A binder for this site had to cover a hydrophobic helical surface while also accommodating the charged side chains around it, including a lysine, several arginines and a pair of aspartates. The target was a nucleotidyl transferase AbiEii/AbiGii toxin family protein from Thermodesulfobacteriota, possibly a single domain of it, and the design was a 63-residue minibinder.

Target sequence: MSGEAVIHIDILSDAQKKVLPALGKALANTDFYLAGGTALALQVGHRQSMDFDWFIPKLGDPEILFNRLKSLDIVFEIQSISFETVYLSIGTIQMSFIGYEYPMLQPKVLWTEFGVHLAGMNDIACMKLSAIASRGSRKDFF

Starting binder: MERKVDLSEEEEDKLADKFISLFNRIMNDDSLSDKSKDEFTLLLLFQIDYYFGDEDERRRRRQ

Backbone model:
């Protein structure tokens, strides 16, 4: 039985597949990685997932991200910018770019077709629980 | 849209604490193989999504 992850690209819409080549080039040689529900669905294949949620240890100045997207002629619309968080859309596809400073529990998975990394499942679980705990126990997200 | 019926804020906090405690206990159990930890984590992820919905989607809705 193989222990290697299989990437289930069929859980993505045609629109998502269409943006991935340019988006992968824009994020190449950065510390961004995919996590959240789409990263899980790519690894498990259990359902479709409509968004891309990107994470990086430190987001920093969002203009660096925007310039990378512009340099590849990617048209995007900024939804919001806050501390270490950018929400934007490319066409109909919603995306987030979020700073996540905590160390990973396990190695990331390389998705060679597009040159992007995915968080492993233990890290996806940790990140989901951290987000839930922050909402429930600390009401200062405002 | 697979969220369970609405939980109160207190109920959500208690359930989240239980999931966090269980996750931490499993991750810190050196008697478990990496494969066993992965299997537990997958089951836990399905439970998280059942009770809280996709946290990324929830985060976007709050924005």
């Amino acid at each position: 039985m193989s222990g290697e992850a299989v990437i289930h690209i069929d859980i993505l819409s045609d629109a998502q597949k269409k943006v991935l080549p340019a988006l992968g080039k824009a994020l190449a040689n950065t510390d961004f990685y995919l996590a959240g529900g789409t990263a899980l669905a790519l690894q498990v294949g259990h359902r479709q997932s409509m968004d891309f949620d990107w994470f990086i240890p430190k987001l920093g100045d969002p203009e660096i991200l925007f310039n990378r997207l512009k340099s590849l002629d990617i048209v995007f619309e900024i939804q919001s910018i806050s501390f270490e968080t950018v929400y934007l859309s490319i066409g109909t596809i919603q995306m987030s770019f979020i700073g996540y400073e905590y160390p990973m529990l396990q190695p990331k998975v390389l998705w060679t077709e597009f040159g992007v990394h995915l968080a492993g499942m233990n890290d996806i679980a940790c990140m989901k629980l951290s987000a839930i705990a922050s909402r429930g126990s600390r009401k200062d997200f405002f | 849209m697979e969220r369970k019926v609405d939980l109160s804020e207190e109920e959500e906090d208690k359930l989240a604490d239980k999931f966090i405690s269980l996750f931490n206990r499993i991750m810190n159990d050196d008697s478990l193989s990496d494969k066993s930890k992965d299997e537990f984590t997958l089951l836990l992820l399905f439970q998280i999504d059942y009770y809280f919905g996709d946290e990324d989607e929830r985060r976007r809705r709050r924005q």

All structures were predicted, and every binding outcome was computed from them rather than measured. Initially, binder helices 1 and 2 lay against the target helix spanning Met121 to Ile132, while helix 3 reached toward the target's Asp51, Asp53 and Tyr87. Each mutant was compared with the parent, meaning the best design up to that point.

Asp38Ser, in helix 2, was predicted to bind better and became the parent. The aspartate had only grazed the target's Gln106, Met121 and Asn122, and serine grazed the last two. Removing a charge with no partner may have helped. Elsewhere, binder Asp17 and Glu55 gained salt bridges to target Arg138 and Arg135, respectively.

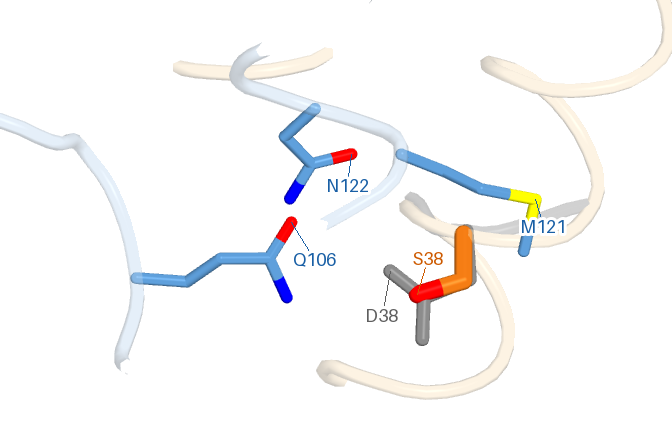
Asp38Ser beside target Gln106, Met121 and Asn122, with the old side chain gray, the new one orange and target residues blue. In every panel, a dashed line is a polar contact in that particular model; the text follows the consensus of the predictions, so the two can differ.

Asp17Lys with Ser38Asn left predicted binding about the same, and the parent was kept. Asn38 formed hydrogen bonds to the target's Gln106 and Asn122, but Lys17 in helix 1 gave up the salt bridge to target Arg138, and binder Asp54 lost its bridges to target Arg47 and Lys128. Gains and losses may have cancelled.

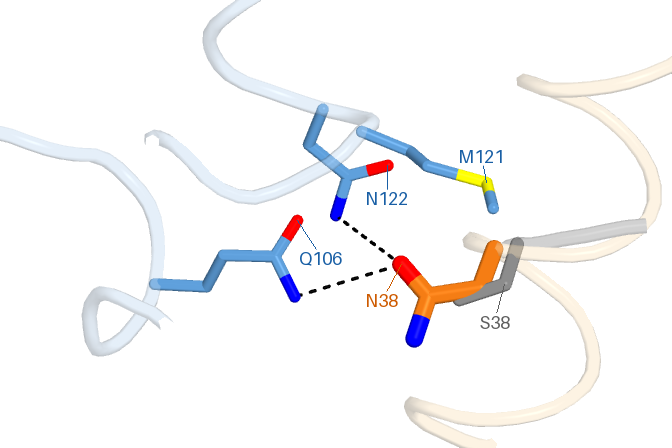
Ser38Asn with target Gln106, Met121 and Asn122.

The mutant carrying Ile48Ala and Phe52His was expected to be a much weaker binder. In the parent, these helix 2 residues rested on the target's Leu129 and Ile132, respectively. The mutant could not be placed reliably on the target. Shrinking one side chain and making the other polar probably removed too much hydrophobic contact, although their shares could not be separated.

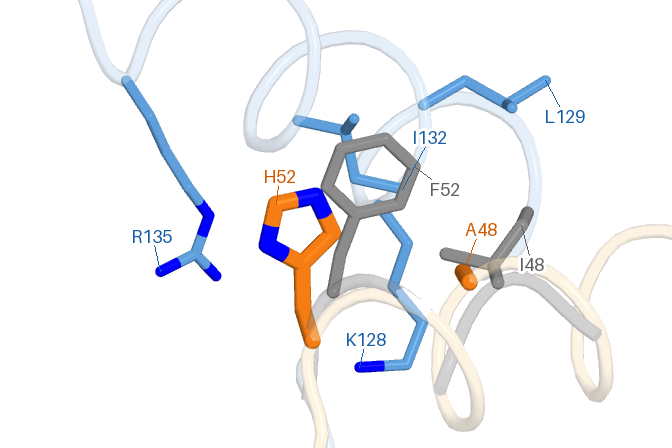
Phe52His and Ile48Ala with target Lys128, Leu129, Ile132 and Arg135.

Met1Pro together with Leu45Ile was predicted to bind better, and both changes were carried forward. Neither residue at position 1 touched the target consistently. In helix 2, Leu45 had sat among the target's Leu40, Ile124, Ala125 and Lys128; isoleucine kept these neighbors and added Met121 as the binder shifted. Its branching nearer the backbone may have suited this pocket, but the change was not tested alone.

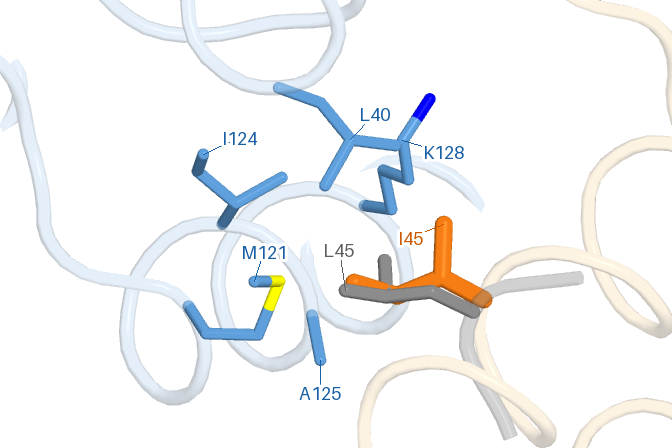
Leu45Ile among target Leu40, Met121, Ile124, Ala125 and Lys128.

With Ala16Phe and Asp56Ile, the design was expected to be a stronger binder, and it became the parent. In helix 1, Ala16 had scarcely reached the target's Ile132, whereas phenylalanine spread across Leu129, Ile132, Ala133 and Arg138. In helix 3, Asp56 had lain near the like charge of target Asp51, whereas isoleucine rested against target Asp53 and Phe55. Added hydrophobic contact and relief of repulsion could both have contributed. The binder shifted, gaining salt bridges from Asp13 to target Arg138 and from Asp54 to target Lys128, plus a backbone hydrogen bond from Phe52 to target Arg135.

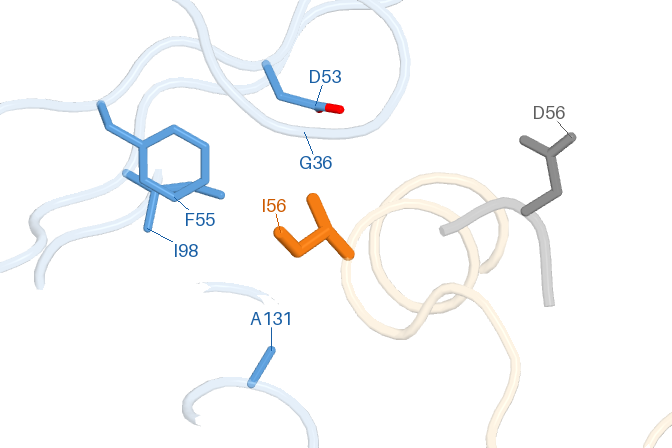
Asp56Ile with target Gly36, Asp53, Phe55, Ile98 and Ala131, the old binder laid onto the new pose.

Asp54Glu combined with Ile56Leu was predicted to bind worse. Glu54, in the loop before helix 3, kept its charge but lost the salt bridge to target Lys128. Leu56 left the target's Asp53 and Phe55 for Ile132, and the backbone hydrogen bond of binder Phe52 disappeared. Both changes were chemically conservative, suggesting that length or shape mattered at one or both positions.

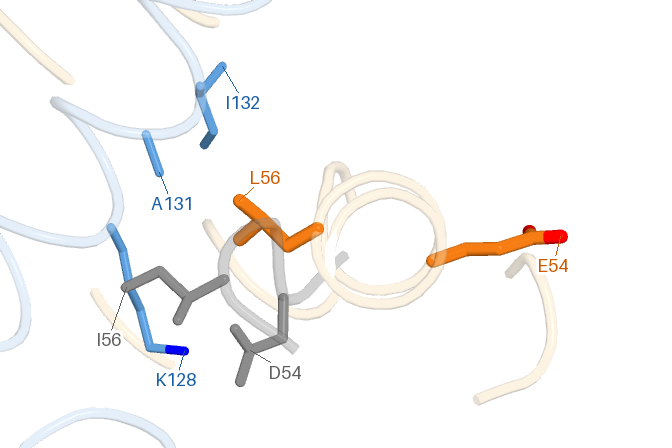
Ile56Leu and Asp54Glu with target Lys128, Ala131 and Ile132, the old binder laid onto the new pose.

Phe16Arg alone was expected to give a weaker binder. Arginine still touched the target's Ile132 and Ala133, but no longer Leu129 or Arg138. The binder moved, losing the salt bridges of Asp13 and Asp54 and the hydrogen bond of Phe52, and new contacts with target Asp140 and Phe141 did not compensate. A flexible, positive side chain was probably a poor substitute for a ring on a hydrophobic patch bordered by arginine.

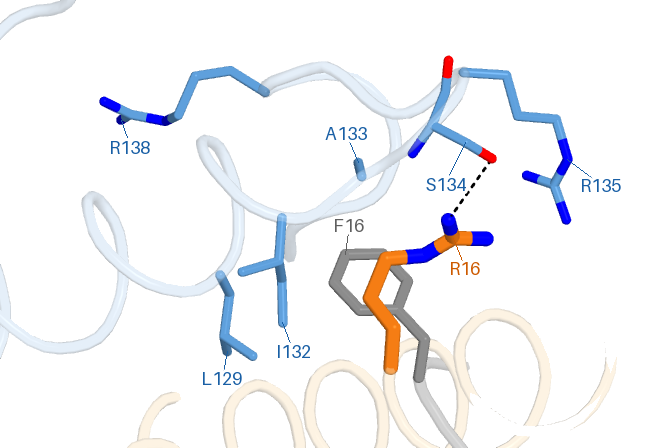
Phe16Arg with target Leu129, Ile132, Ala133, Ser134, Arg135 and Arg138.

For the single change Ile56His, the prediction was worse binding. Histidine hydrogen-bonded to the target's Ser49 and lay against Asp51, giving up isoleucine's contacts with Asp53 and Phe55. As the binder shifted, its Glu55 and Arg59 lost contact with target Ala131. The new polar bond apparently did not make up for the way isoleucine had seated helix 3.

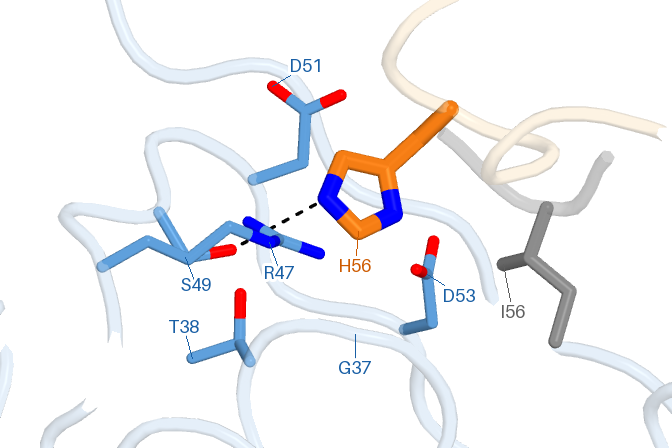
Ile56His with target Gly37, Thr38, Arg47, Ser49, Asp51 and Asp53, the old binder laid onto the new pose.

Met27Leu with Asn28Ser, both in helix 1, was predicted to bind about as well as the parent, which was retained. Leucine touched the target's Asn122 as methionine had, and neither residue at position 28 made a lasting target contact. This edge of the interface appeared to tolerate modest changes.

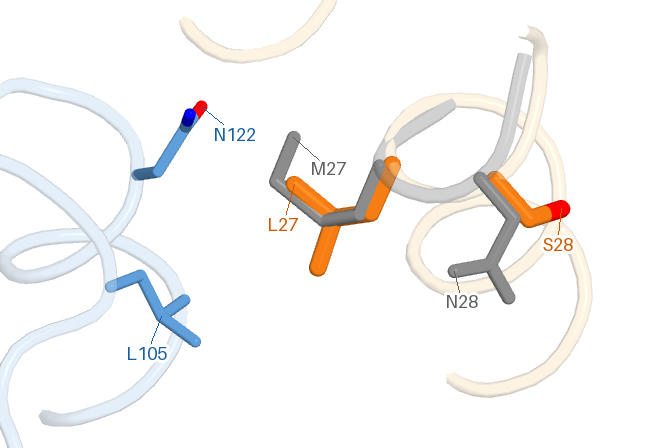
Met27Leu and Asn28Ser with target Leu105 and Asn122.

The pair Phe19Met and Phe52Met was predicted to bind far worse. Phe19 in helix 1 had only brushed the target's Leu129, while Phe52 had covered Ile132 and hydrogen-bonded through its backbone to Arg135. No trustworthy complex emerged for the mutant. Methionine is also hydrophobic, so the bulk or rigidity of one or both rings may have mattered, either at the interface or within the binder's fold.

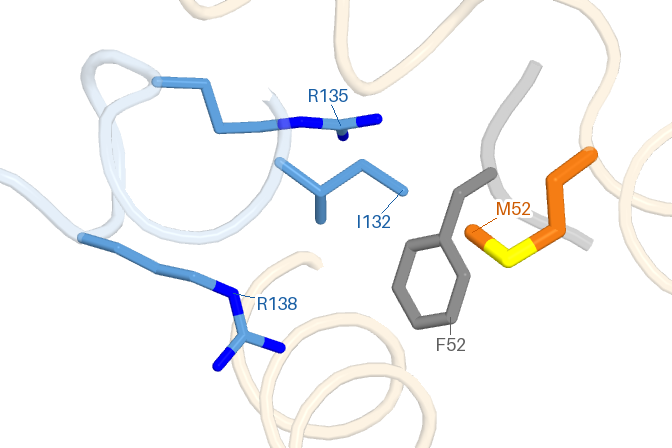
Phe52Met with target Ile132, Arg135 and Arg138, the mutant laid onto the parent's pose.

Met27Leu paired with Ile45Leu was expected to make a weaker binder. Leu27 again kept the contact with target Asn122. Leu45 remained among the target's Leu40, Ile124, Ala125 and Lys128 but lost Met121. Because Met27Leu had been tolerated in the earlier pair, the return to leucine at position 45 was the likelier cause.

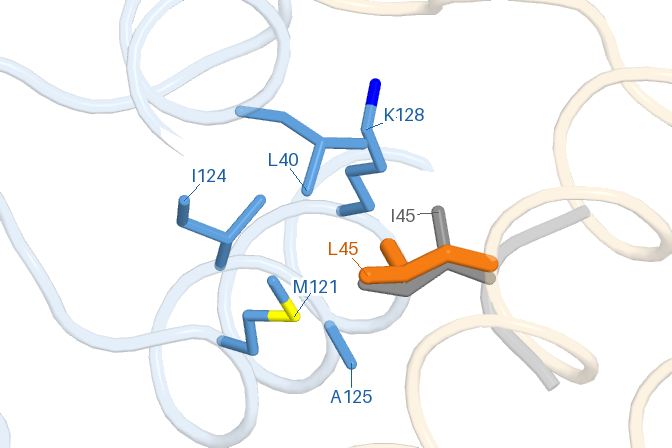
Ile45Leu among target Leu40, Met121, Ile124, Ala125 and Lys128.

Much worse binding was predicted for Pro1Gln with Phe23Tyr. Position 1 remained without a steady target contact. Phe23 in helix 1 had nestled among the target's Leu105, Asn122, Ala125, Cys126 and Leu129. Tyrosine kept most of these contacts and hydrogen-bonded to the Asn122 backbone, while binder Ile45 lost target Ile124. The hydroxyl may have crowded a snug pocket, but such small differences did not explain the size of the loss.

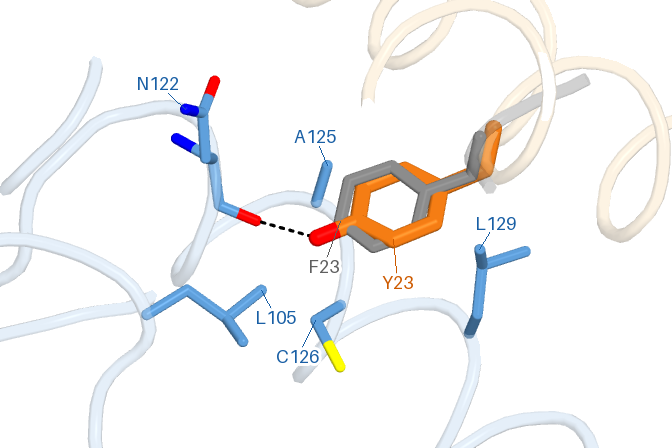
Phe23Tyr among target Leu105, Asn122, Ala125, Cys126 and Leu129.

The Phe16Leu and Ile45Leu mutant was predicted to bind worse. Leu16 touched the target's Ile132 and Ala133 but missed Leu129 and Arg138. As with Arg16, the binder lost the Asp13 and Asp54 salt bridges and the Phe52 hydrogen bond, suggesting that the ring helped hold these in place. Leu45 kept all of isoleucine's neighbors here, including target Met121, so any cost at that position was not visible in its contacts.

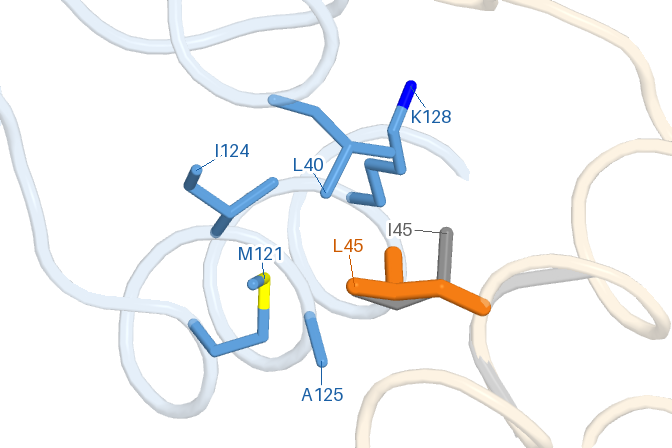
Ile45Leu with target Leu40, Met121, Ile124, Ala125 and Lys128.

Asp49Tyr, by itself, was expected to yield a far weaker binder. Asp49 in helix 2 had formed a salt bridge with the target's Lys128, and with tyrosine the binder's position became uncertain. The change both removed the lysine's charge partner and introduced a bulky ring, either of which could have disrupted the center of the interface.

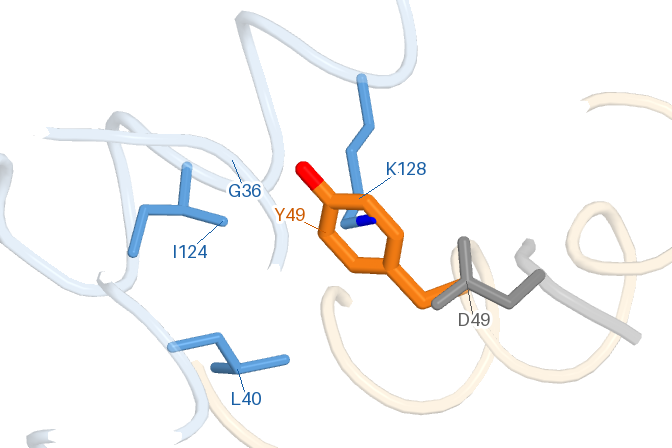
Asp49Tyr with target Gly36, Leu40, Ile124 and Lys128, the mutant laid onto the parent's pose.

Lys37Glu with Arg60Ser was predicted to bind much worse. Lys37 in helix 2 had made only glancing contact with target Asn122. Arg60 in helix 3 had formed salt bridges to the target's Asp51 and Asp53 and lain against Tyr87, Gln94 and Met95. The mutant had no dependable placement. A short, neutral serine could hardly replace those interactions, making it the likelier cause, though the charge reversal at position 37 may have contributed.

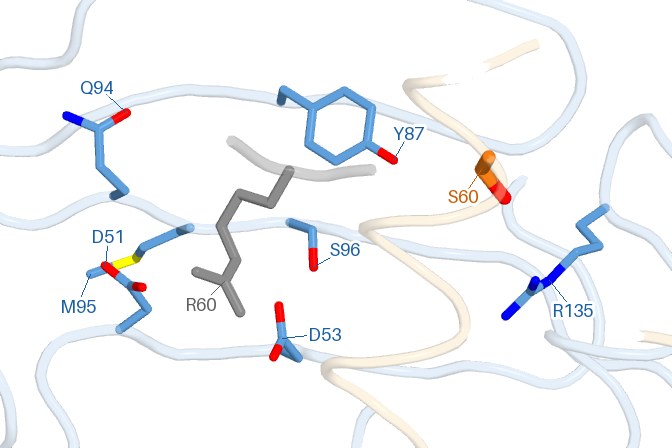
Arg60Ser with target Asp51, Asp53, Tyr87, Gln94, Met95, Ser96 and Arg135, the mutant laid onto the parent's pose.

Combining Lys4Ile with Ile45Leu was expected to produce a much weaker binder. Lys4, in the N-terminal loop, had sat near the like charge of target Arg135, and isoleucine made no steady contact. Leu45 kept the same neighbors as Ile45. Elsewhere, binder Asp54, Arg60 and Gln63 lost contacts with target Lys128, Gln94 and Ser80, respectively. Contacts at the changed positions did not account for so large a drop.

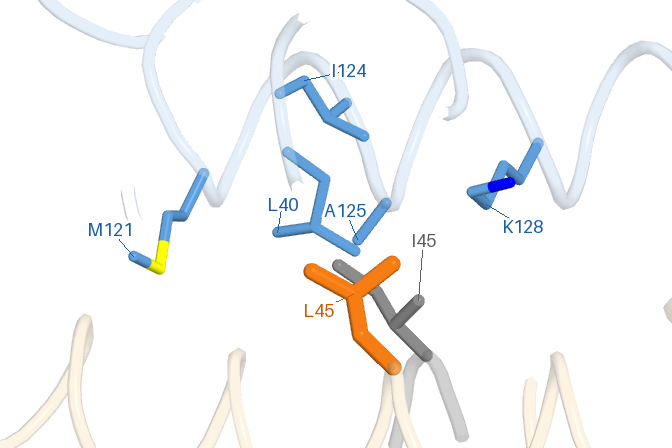
Ile45Leu and the surrounding target Leu40, Met121, Ile124, Ala125 and Lys128.

For Phe23Ser with Phe52Trp, predicted binding was far worse. The two rings had occupied the target pocket between Leu105 and Leu129 and the surface of Ile132, respectively, and the mutant could not be docked with any certainty. Serine would leave the pocket largely empty, while tryptophan might be too large for its place; their effects were not separated.

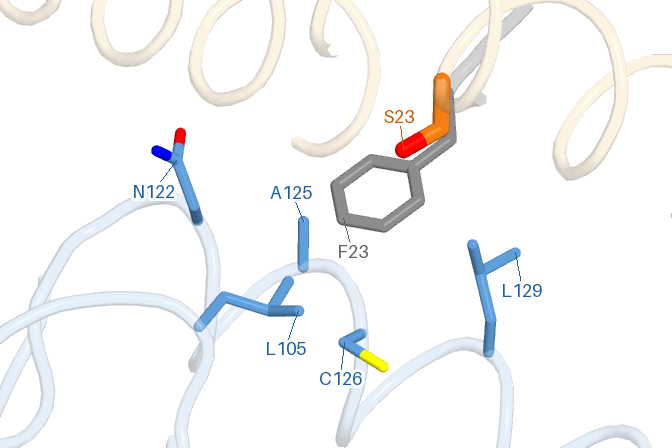
Phe23Ser with target Leu105, Asn122, Ala125, Cys126 and Leu129, the mutant laid onto the parent's pose.

Phe16Glu with Phe23Pro was expected to be a much weaker binder. Both helix 1 rings had touched the target's Leu129, and without them no reliable binding arrangement was found. Glutamate would put a charge on a largely hydrophobic patch, and proline would remove the pocket-filling ring and probably distort the helix.

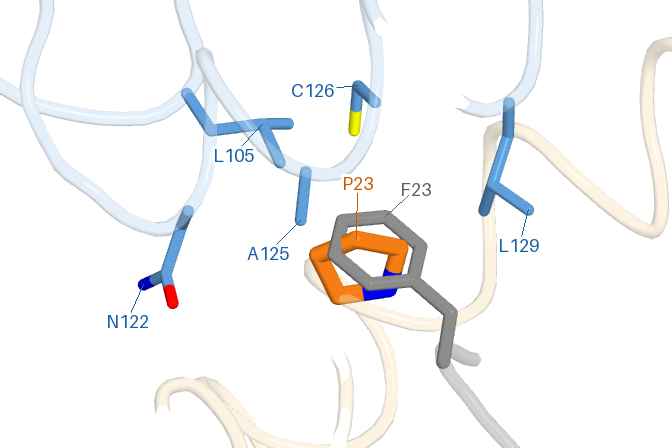
Phe23Pro with target Leu105, Asn122, Ala125, Cys126 and Leu129.

The best design overall carried Met1Pro, Ala16Phe, Asp38Ser, Leu45Ile and Asp56Ile. It was predicted to bind far better than the starting design, with a confidently modelled interface.

Final binder: PERKVDLSEEEEDKLFDKFISLFNRIMNDDSLSDKSKSEFTLLLIFQIDYYFGDEIERRRRRQ

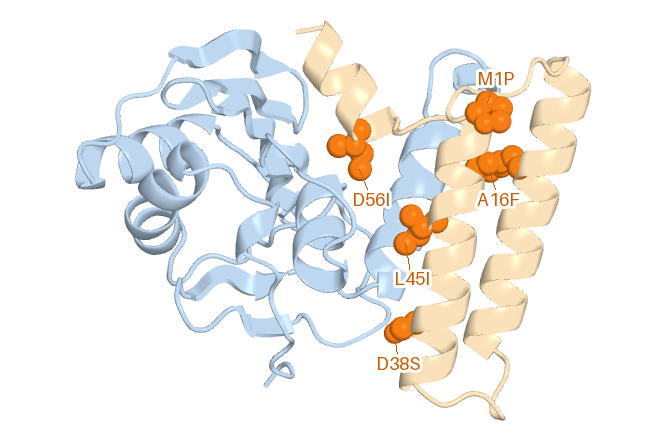
The whole final complex, with the target pale blue, the binder pale orange and side chains that differ from the start as orange spheres.

The predictions favored a continuous hydrophobic face against the target helix from Met121 to Ala133. On the binder, this meant phenylalanine at 16 across target Leu129 and Ile132, phenylalanine at 23 beside target Ala125 and Cys126, isoleucine at 45 near target Leu40 and Ile124, and Ile48 and Phe52 over target Leu129 and Ile132. Isoleucine at 56, against target Phe55, fared better than the alternatives tried. Around this face, the favored design matched the target's charges, with Asp49 and Asp54 at Lys128 and Arg60 at Asp51 and Asp53. A small, neutral serine was preferred to aspartate at 38, and positions 27 and 28 accepted modest changes.

The predictions argued against removing those salt bridges, placing an acid at 56 near the target's aspartates, or replacing the interface phenylalanines with smaller or more polar residues. Even close substitutes, such as leucine for isoleucine or tyrosine for phenylalanine, appeared in mutants expected to bind worse. Support was most direct at positions 16, 38, 49 and 56, where single changes were tested; the other preferences were inferred from paired changes and modelled contacts.